# Nanobody design against a Streptomyces bL12 domain protein

The target was a Streptomyces protein containing a large ribosomal subunit protein bL12 C-terminal domain.

Target sequence: MPDKYVLLVCDEVPHDVVLTDIGVRVLEVVQVVRRLTDLSLWRSKVLATQSPSLILVGVPQEDAEAAVTALREVGAQAEAREQPEPGFPSH

Starting nanobody (VHH): QLQLVESGGGLVQAGGSLRLSCTASGSTFDMGWFRQGPGKEREFVAVIYAITGRTYYVDSVKGRFTISRDNAKNTLYLQMNSLKSEDTAVYYCAARASADYTRLVYWGKGTRVTVSS

Computed backbone of the complex, before any changes:
């Protein structure tokens, strides 16, 4: 098992958060991305405006869902996508 | 490169309390505590998730240990109450520094806790 996921406990399955459409409230979405990723403002703008883009990679399900909710609240389209487990495909 | 420094370990009587700290050299995401007792594999103790603030504990410490963090100080805490001899271990801080959770988890050097009767 990769050491990368040692902090996922209690049968947590890693999820990705994908920003699929920034929408029209660009600056508000960029600030949400900044808060979620702790990137600089410039890096957050690059990431958010290059949709579809991966905002979070391999996070717990509840954190992924909270992030999607935060992005949607400012008019973006976003999805939480389950990662397959290494060596054990998950559907 | 993120550095983690634990402190607060020491010798304590059974039933006593101890507070561990872990100071990070920069911003962190999920953080947790692990421990390794004599002759044992390293085991999970507690985690706090960055986005939701949710916490989880290994069953043997539930109700006795509390994980918390102070983001302004880049510091993680473990309040340990009602200590038992079975809690004797080197305690390690672990943290993620990136929104890309496929990156490596960073580890501290550990702080020793010894619980005596």
């Amino acid at each position: 098992m990769p050491d990368k996921y040692v902090l996922l406990v209690c049968d947590e399955v890693p999820h990705d958060v994908v920003l699929t459409d920034i929408g029209v409230r660009v600056l508000e979405v960029v600030q949400v991305v900044r808060r979620l990723t702790d990137l600089s403002l410039w890096r957050s703008k690059v990431l958010a405006t290059q949709s579809p883009s991966l905002i979070l990679v391999g996070v717990p399900q509840e954190d992924a869902e909270a992030a999607v909710t935060a992005l949607r609240e400012v008019g973006a389209q976003a999805e939480a996508r389950e990662q397959p487990e290494p060596g054990f495909p998950s559907h | 490169q993120l550095q983690l420094v634990e402190s607060g370990g020491g010798l304590v009587q059974a039933g006593g309390s101890l507070r561990l700290s872990c100071t990070a050299s920069g911003s962190t995401f999920d953080m947790g505590w692990f421990r390794q007792g004599p002759g044992k594999e390293r085991e999970f103790v507690a985690v706090i998730y960055a986005i939701t603030g949710r916490t989880y504990y290994v069953d043997s410490v539930k109700g006795r240990f509390t994980i918390s963090r102070d983001n302004a100080k880049n510091t993680l805490y473990l309040q340990m109450n009602s200590l038992k001899s079975e809690d004797t271990a080197v305690y390690y801080c672990a943290a993620r520094a990136s929104a890309d959770y496929t990156r490596l988890v960073y580890w501290g050097k550990g702080t020793r806790v010894t619980v005596s009767s």

The site combined largely hydrophobic stretches, target Val6 to Cys10 and Ile55 to Pro60, with an acidic patch at Glu12, Glu62 and Asp63. Numbering is sequential along each chain and follows no antibody scheme. All structures and binding outcomes were computed rather than measured.

## 1. p.Tyr101Glu

The p.Tyr101Glu change was predicted to hurt binding badly. Binder Tyr101 had rested against target Val57, whereas the variant could not be placed reliably. A carboxylate was probably a poor partner for that hydrophobic side chain, and the starting design remained the running best.

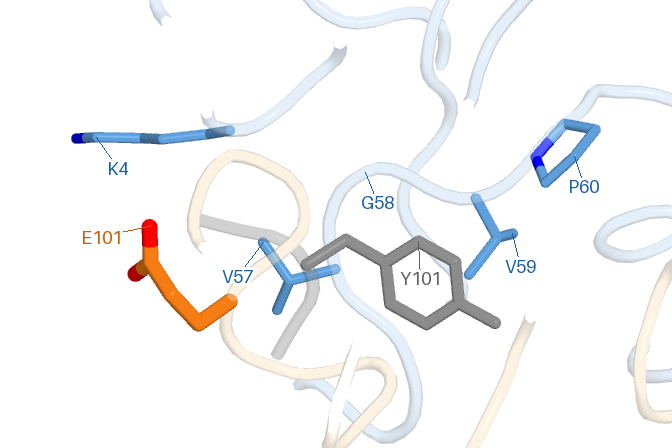
The p.Tyr101Glu change overlaid on the earlier pose, with the old side chain gray, the new one orange, and target residues including Lys4 and Val57 blue. Each close-up shows one of several predicted models, with close polar atoms joined by dashes; the text counts only contacts that most of the models share.

## 2. p.Ile51Val, p.Ala99Ser and p.Tyr101Lys

With p.Ile51Val, p.Ala99Ser and p.Tyr101Lys in place, predicted binding was stronger than for the running best. Binder Val51 kept its backbone hydrogen bond to target Asp63 but lost Ile51's packing against target Leu36 and Leu56. Binder residues 99 and 101, previously against target Thr37 and Val57, now made only glancing contacts. These sparser contacts did not explain the gain. All three changes were carried forward.

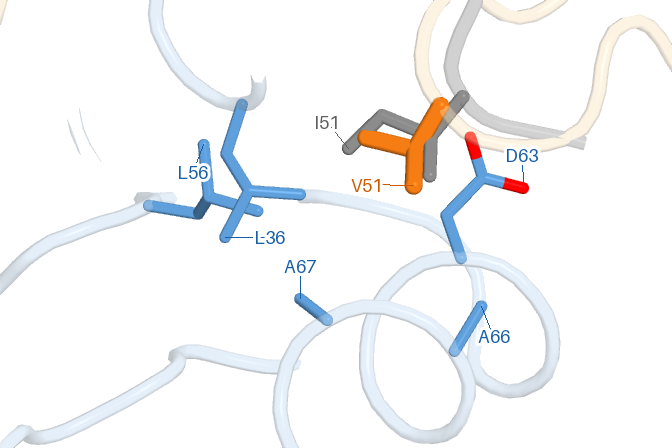
The p.Ile51Val change near target Leu36, Leu56 and Asp63.

## 3. p.Lys101Arg and p.Arg103Gln

The variant with p.Lys101Arg and p.Arg103Gln was expected to leave the nanobody better able to bind, and became the running best. Binder Arg101 settled against target Val57, while residue 103 traded a hydrogen bond to target Tyr5 for one to target Gln83. Neutral glutamine may also have relieved repulsion from target Lys4, though this comparison alone could not separate the changes.

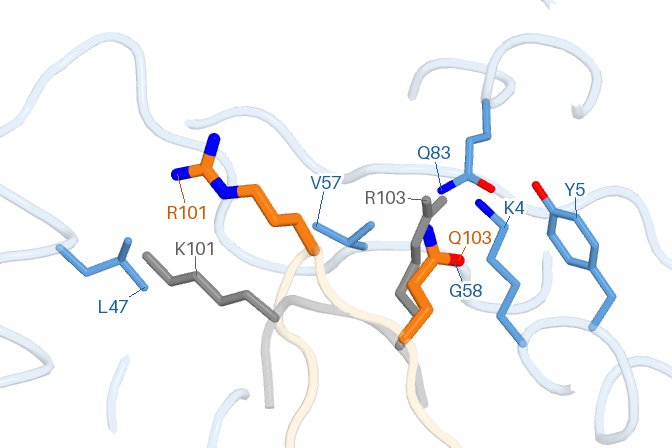
The p.Arg103Gln and p.Lys101Arg changes near target Lys4, Tyr5, Val57 and Gln83.

## 4. p.Gln103Pro

The p.Gln103Pro change hurt modelled binding and was dropped. Proline lay against target Lys4 and Tyr5, giving up glutamine's contact with target Val57 and its bond to Gln83. Proline's ring may also have constrained the binder loop unfavorably.

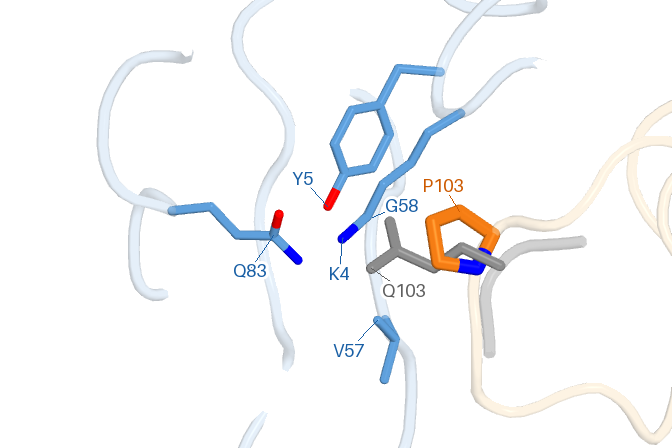
The p.Gln103Pro change beside target Lys4, Tyr5 and Gln83.

## 5. p.Phe29Asp, p.Thr52Lys and p.Arg54Lys

With p.Phe29Asp, p.Thr52Lys and p.Arg54Lys in place, computed binding was far weaker than for the running best. Binder Phe29 had covered target Leu56 and Val59, binder Thr52 had hydrogen-bonded to target Asp63, and binder Arg54 had formed salt bridges with target Glu12 and Glu62. No dependable pose emerged, and no single change could be blamed.

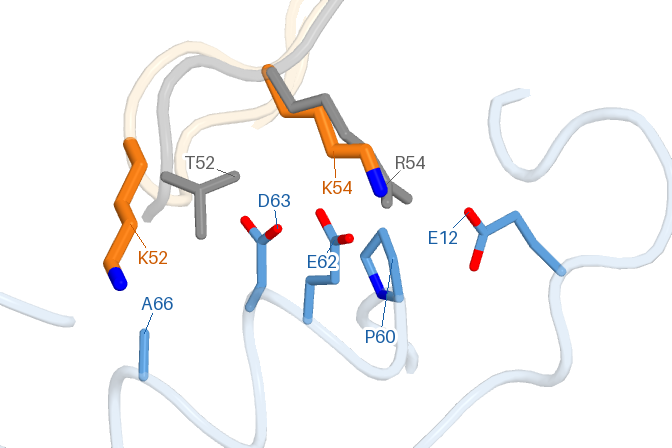
The p.Thr52Lys and p.Arg54Lys changes overlaid on the earlier pose, near target Glu12, Glu62 and Asp63.

## 6. p.Phe29Asn and p.Gln103Glu

The variant with p.Phe29Asn and p.Gln103Glu was predicted to be less able to bind. Binder Asn29 only grazed target Leu56 and Val59, where the phenyl ring had packed, and binder Glu103 lacked the bond to target Gln83. New contacts elsewhere with target Leu36 and Asp38 apparently did not compensate.

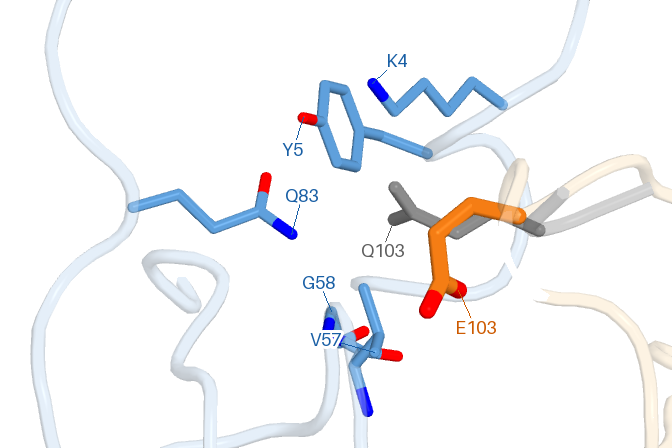
The p.Gln103Glu change near target Lys4, Val57 and Gln83.

## 7. p.Gln103Ile

The p.Gln103Ile change was about neutral for predicted binding and was not kept. Isoleucine met target Lys4 and Tyr5 without bonding to Gln83, while binder Ser98 and Arg101 gained packing against target Asp38 and Leu47, respectively. The hydrogen bond therefore seemed replaceable.

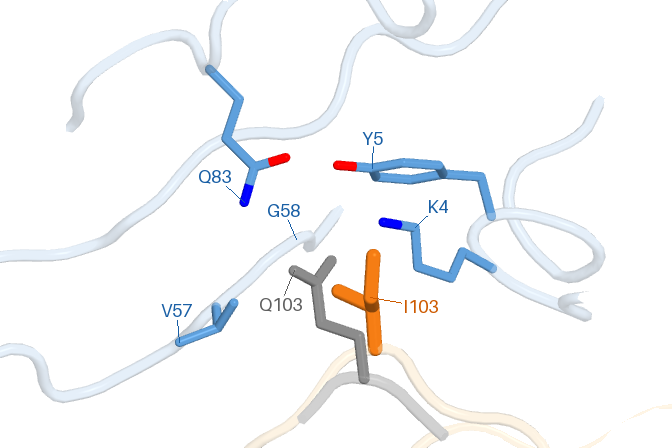
The p.Gln103Ile change beside target Lys4, Tyr5 and Gln83.

## 8. p.Arg54Thr

With p.Arg54Thr in place, modelled binding was much weaker than for the running best. Short, uncharged threonine scarcely reached target Glu62 and could not reproduce arginine's salt bridges to target Glu12 and Glu62, the likely cause of the loss. Binder Tyr56 gained a hydrogen bond to target Glu62 but left target Cys10.

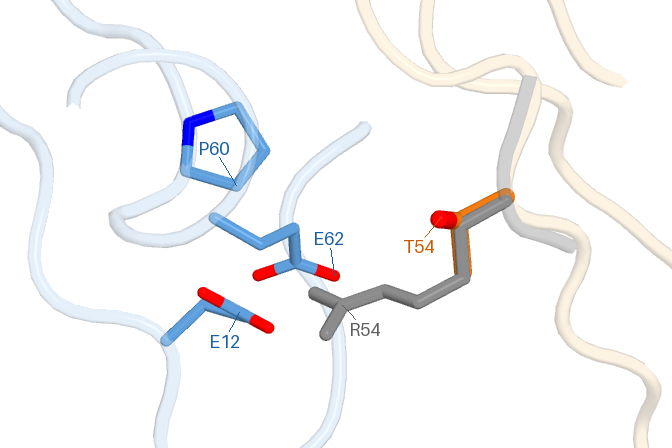
The p.Arg54Thr change near target Glu12, Pro60 and Glu62.

## 9. p.Tyr49Trp and p.Ser99Val

The variant with p.Tyr49Trp and p.Ser99Val was expected to be far less able to bind, and its placement was uncertain. In the running best, binder Tyr49 hydrogen-bonded to the target backbone at Leu7 and Val9, and binder Ser99 paired backbone to backbone with target Val57. Either bulkier replacement might have disturbed these close fits.

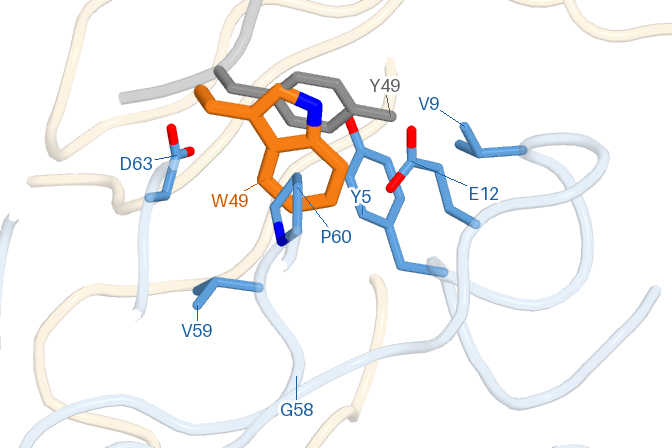
The p.Tyr49Trp change near target Val9 and Pro60.

## 10. p.Gln103Gly

The p.Gln103Gly change sharply hurt predicted binding, leaving no trustworthy pose. Glycine offered no side chain to replace glutamine's contacts with target Lys4, Val57 and Gln83, and may have loosened the loop. Since isoleucine had been tolerated, some bulk here appeared useful.

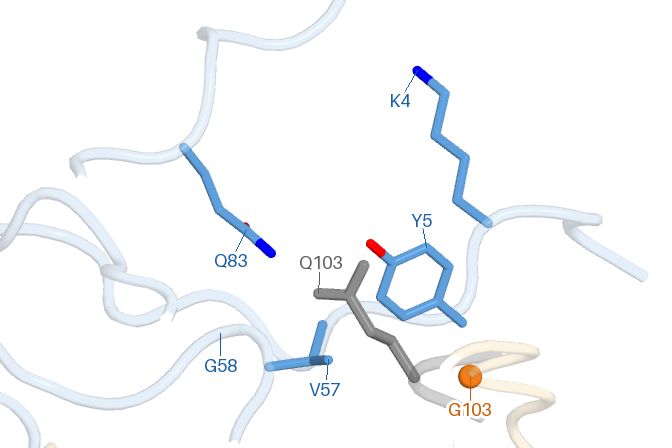
The p.Gln103Gly change near target Lys4, Val57 and Gln83.

## 11. p.Asp100Leu

With p.Asp100Leu in place, computed binding was about the same as for the running best, which was retained. Aspartate had only brushed target Val57, whereas leucine packed against target Ile55, and binder Ser99 and Thr102 gained contacts. Losses at binder Gln103 and Val105 may have cancelled these gains.

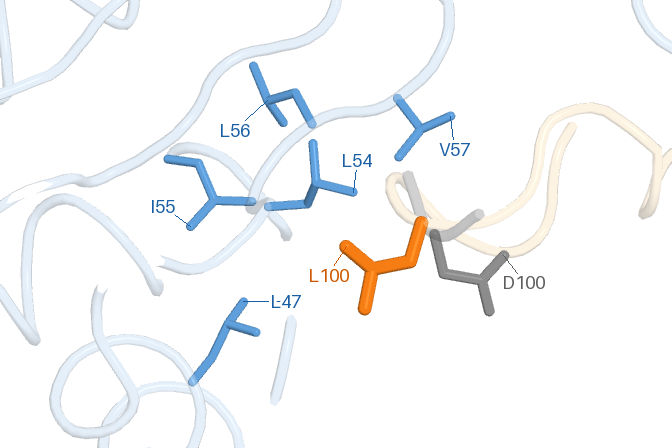
The p.Asp100Leu change beside target Ile55, Leu56 and Val57.

## 12. p.Val47Ile, p.Arg54Glu and p.Ala95Tyr

The variant with p.Val47Ile, p.Arg54Glu and p.Ala95Tyr was predicted to be much less able to bind, with no reliable placement. Binder Val47 and, more lightly, Ala95 had touched target Leu7, so larger residues risked crowding it. Reversing the charge at binder position 54 plausibly turned attraction to target Glu12 and Glu62 into repulsion. The separate contributions remained unknown.

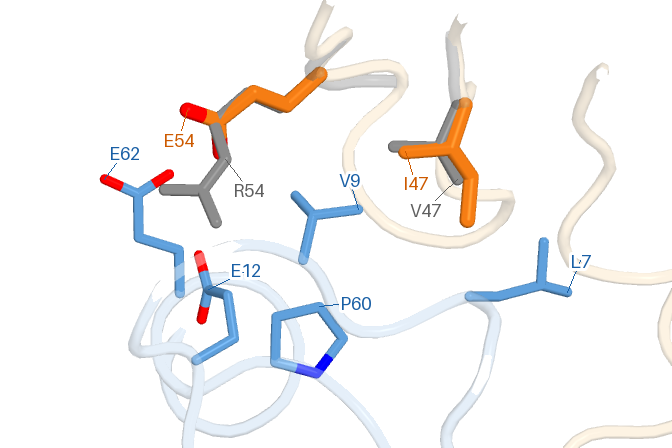
The p.Arg54Glu and p.Val47Ile changes overlaid on the earlier pose, near target Leu7, Glu12 and Glu62.

## 13. p.Arg96Phe

The p.Arg96Phe change hurt modelled binding severely and left the pose unresolved. In the running best, binder Arg96 hydrogen-bonded to the target backbone at Val57 and Gly58. A phenyl ring has no equivalent donors, which probably cost the binder this anchor.

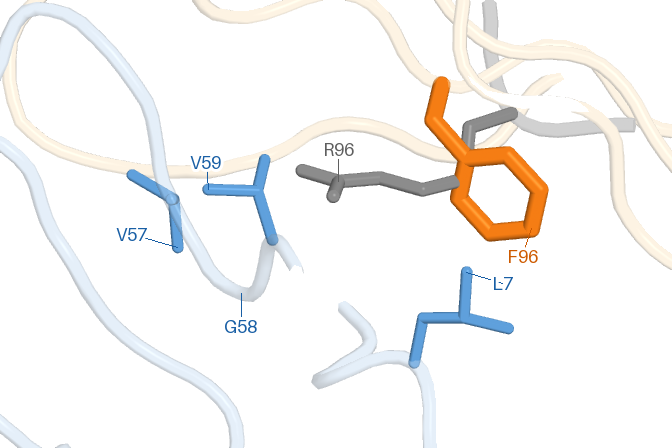
The p.Arg96Phe change near target Leu7, Val57 and Gly58.

## 14. p.Phe29Pro

With p.Phe29Pro in place, predicted binding was far weaker than for the running best. Proline lost phenylalanine's packing against target Leu56 and Val59 and merely skimmed target Thr37. Binder Val105 also left target Leu7. Despite new contacts with target Leu36 and Asp38, the result suggested a need for hydrophobic cover here, though altered loop shape could also have contributed.

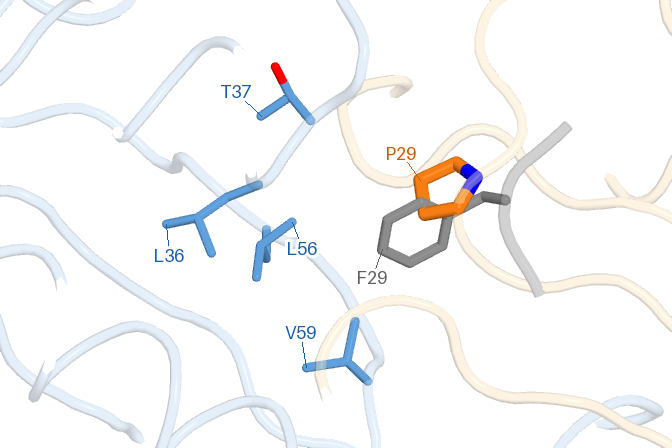
The p.Phe29Pro change near target Thr37, Leu56 and Val59.

## 15. p.Gly32Met

The p.Gly32Met variant was expected to leave the nanobody far less able to bind, and yielded no convincing complex. Binder Gly32 had made only faint contact with target Leu7. Methionine may have found no room there, so a lightly touching position was not necessarily a gap to fill.

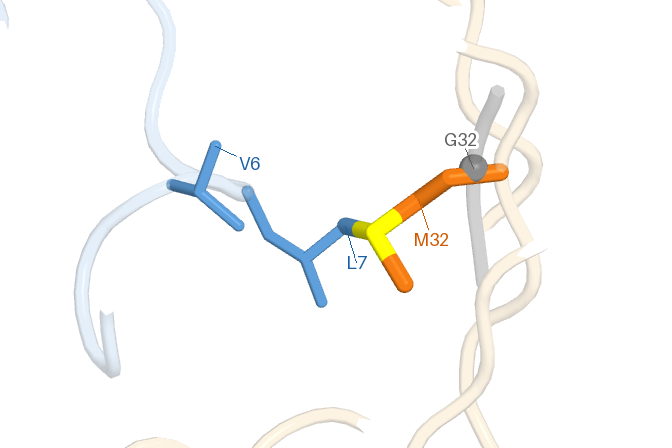
The p.Gly32Met change beside target Val6 and Leu7.

## 16. p.Ser27Thr and p.Arg54Leu

Together, p.Ser27Thr and p.Arg54Leu greatly hurt computed binding, and the pose was doubtful. Binder Ser27 had hydrogen-bonded to target Asp38. Leucine could not replace binder Arg54's salt bridges, consistent with variant 8, although an effect of p.Ser27Thr could not be excluded.

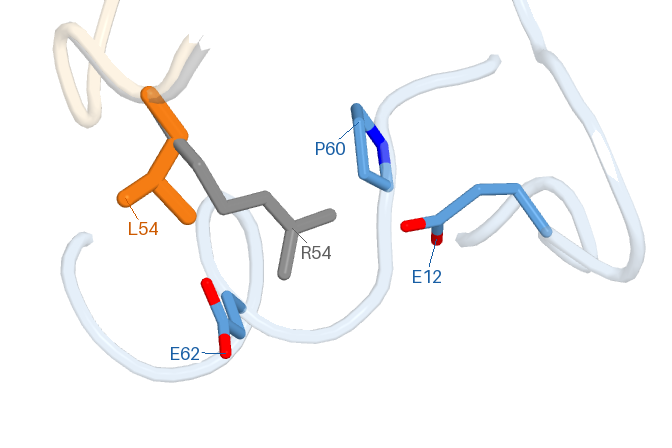
The p.Arg54Leu change overlaid on the earlier pose, near target Glu12, Pro60 and Glu62.

## 17. p.Val47Leu

With p.Val47Leu in place, modelled binding was much weaker than for the running best. Leucine kept valine's contact with target Leu7 and added Leu8, but binder Val105 and Trp107 both lost target Val6. The longer side chain may have wedged the neighboring surfaces apart.

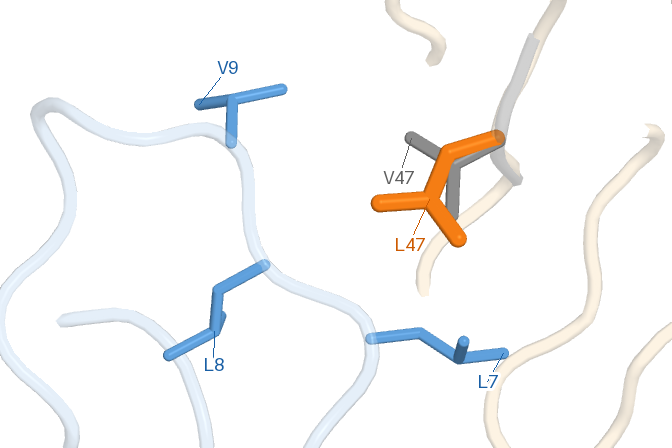
The p.Val47Leu change beside target Leu7, Leu8 and Val9.

## 18. p.Tyr49Leu

The p.Tyr49Leu variant was predicted to be far less able to bind and could not be positioned with confidence. Tyrosine had combined packing against target Leu7 and Pro60 with hydrogen bonds to the target backbone. Leucine lacks both ring and hydroxyl, suggesting that hydrophobicity alone was insufficient.

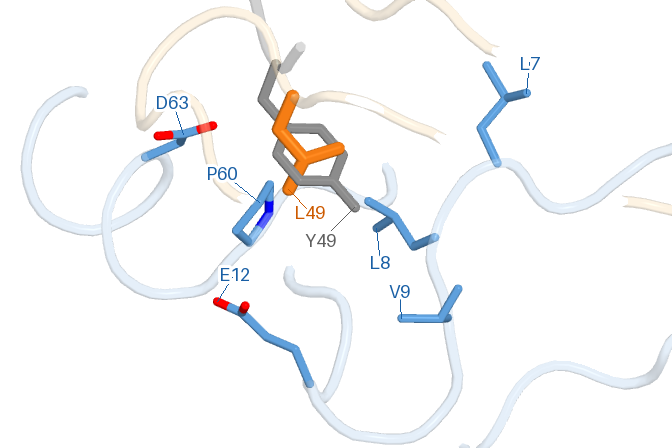
The p.Tyr49Leu change near target Leu7, Val9 and Pro60.

## 19. p.Arg101Lys

The p.Arg101Lys change helped predicted binding and was carried forward. Both side chains rested against target Val57, so the contacts did not explain the gain. This variant differed from variant 2 only by p.Arg103Gln, pointing to glutamine as the source of the improvement in variant 3.

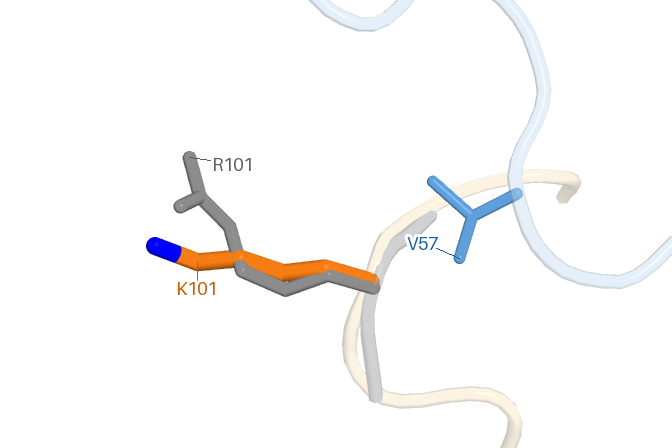
The p.Arg101Lys change beside target Val57.

## Final design and target preferences

Variant 19 was the overall best, carrying p.Ile51Val, p.Ala99Ser, p.Tyr101Lys and p.Arg103Gln. Its predicted binding was far stronger than the starting design's, and its interface was modelled with confidence.

Final sequence: QLQLVESGGGLVQAGGSLRLSCTASGSTFDMGWFRQGPGKEREFVAVIYAVTGRTYYVDSVKGRFTISRDNAKNTLYLQMNSLKSEDTAVYYCAARASSDKTQLVYWGKGTRVTVSS

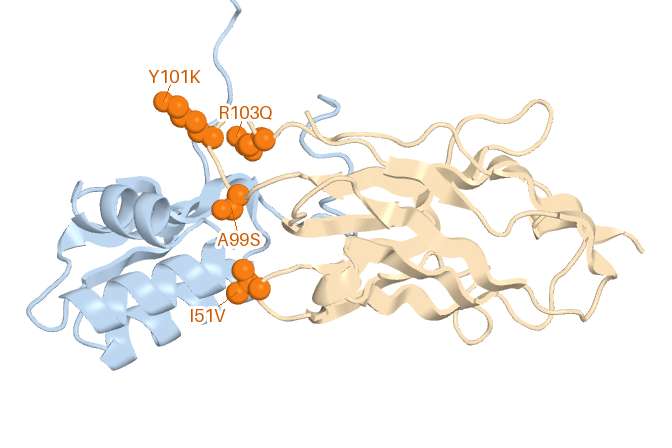
The final complex, with the target pale blue, the binder pale orange, and side chains that differ from the start as orange spheres.

The predictions favored a closely fitted hydrophobic face against target Val6, Leu7 and Val9, built from binder Phe34, Phe44, Val47, Val105 and Trp107, with glycine at position 32. Of these, only positions 32 and 47 were varied. They also favored binder Phe29's aromatic ring over target Leu56 and Val59.

The preferred polar anchors were binder Tyr49 and Arg96, which bonded to the target backbone, and the long, positive Arg54 facing target Glu62. Binder Val51 and Thr52 bonded to target Asp63, and binder Ser99 to target Val57, though none was tested alone. Lysine fared better than arginine at binder position 101, and position 103 suited an uncharged, medium-sized residue such as glutamine or isoleucine.

The predictions argued against extra bulk at binder positions 32 and 47, losing the charge at 54, nonpolar replacements at 49 and 96, glutamate at 101, proline at 29 or 103, and glycine at 103.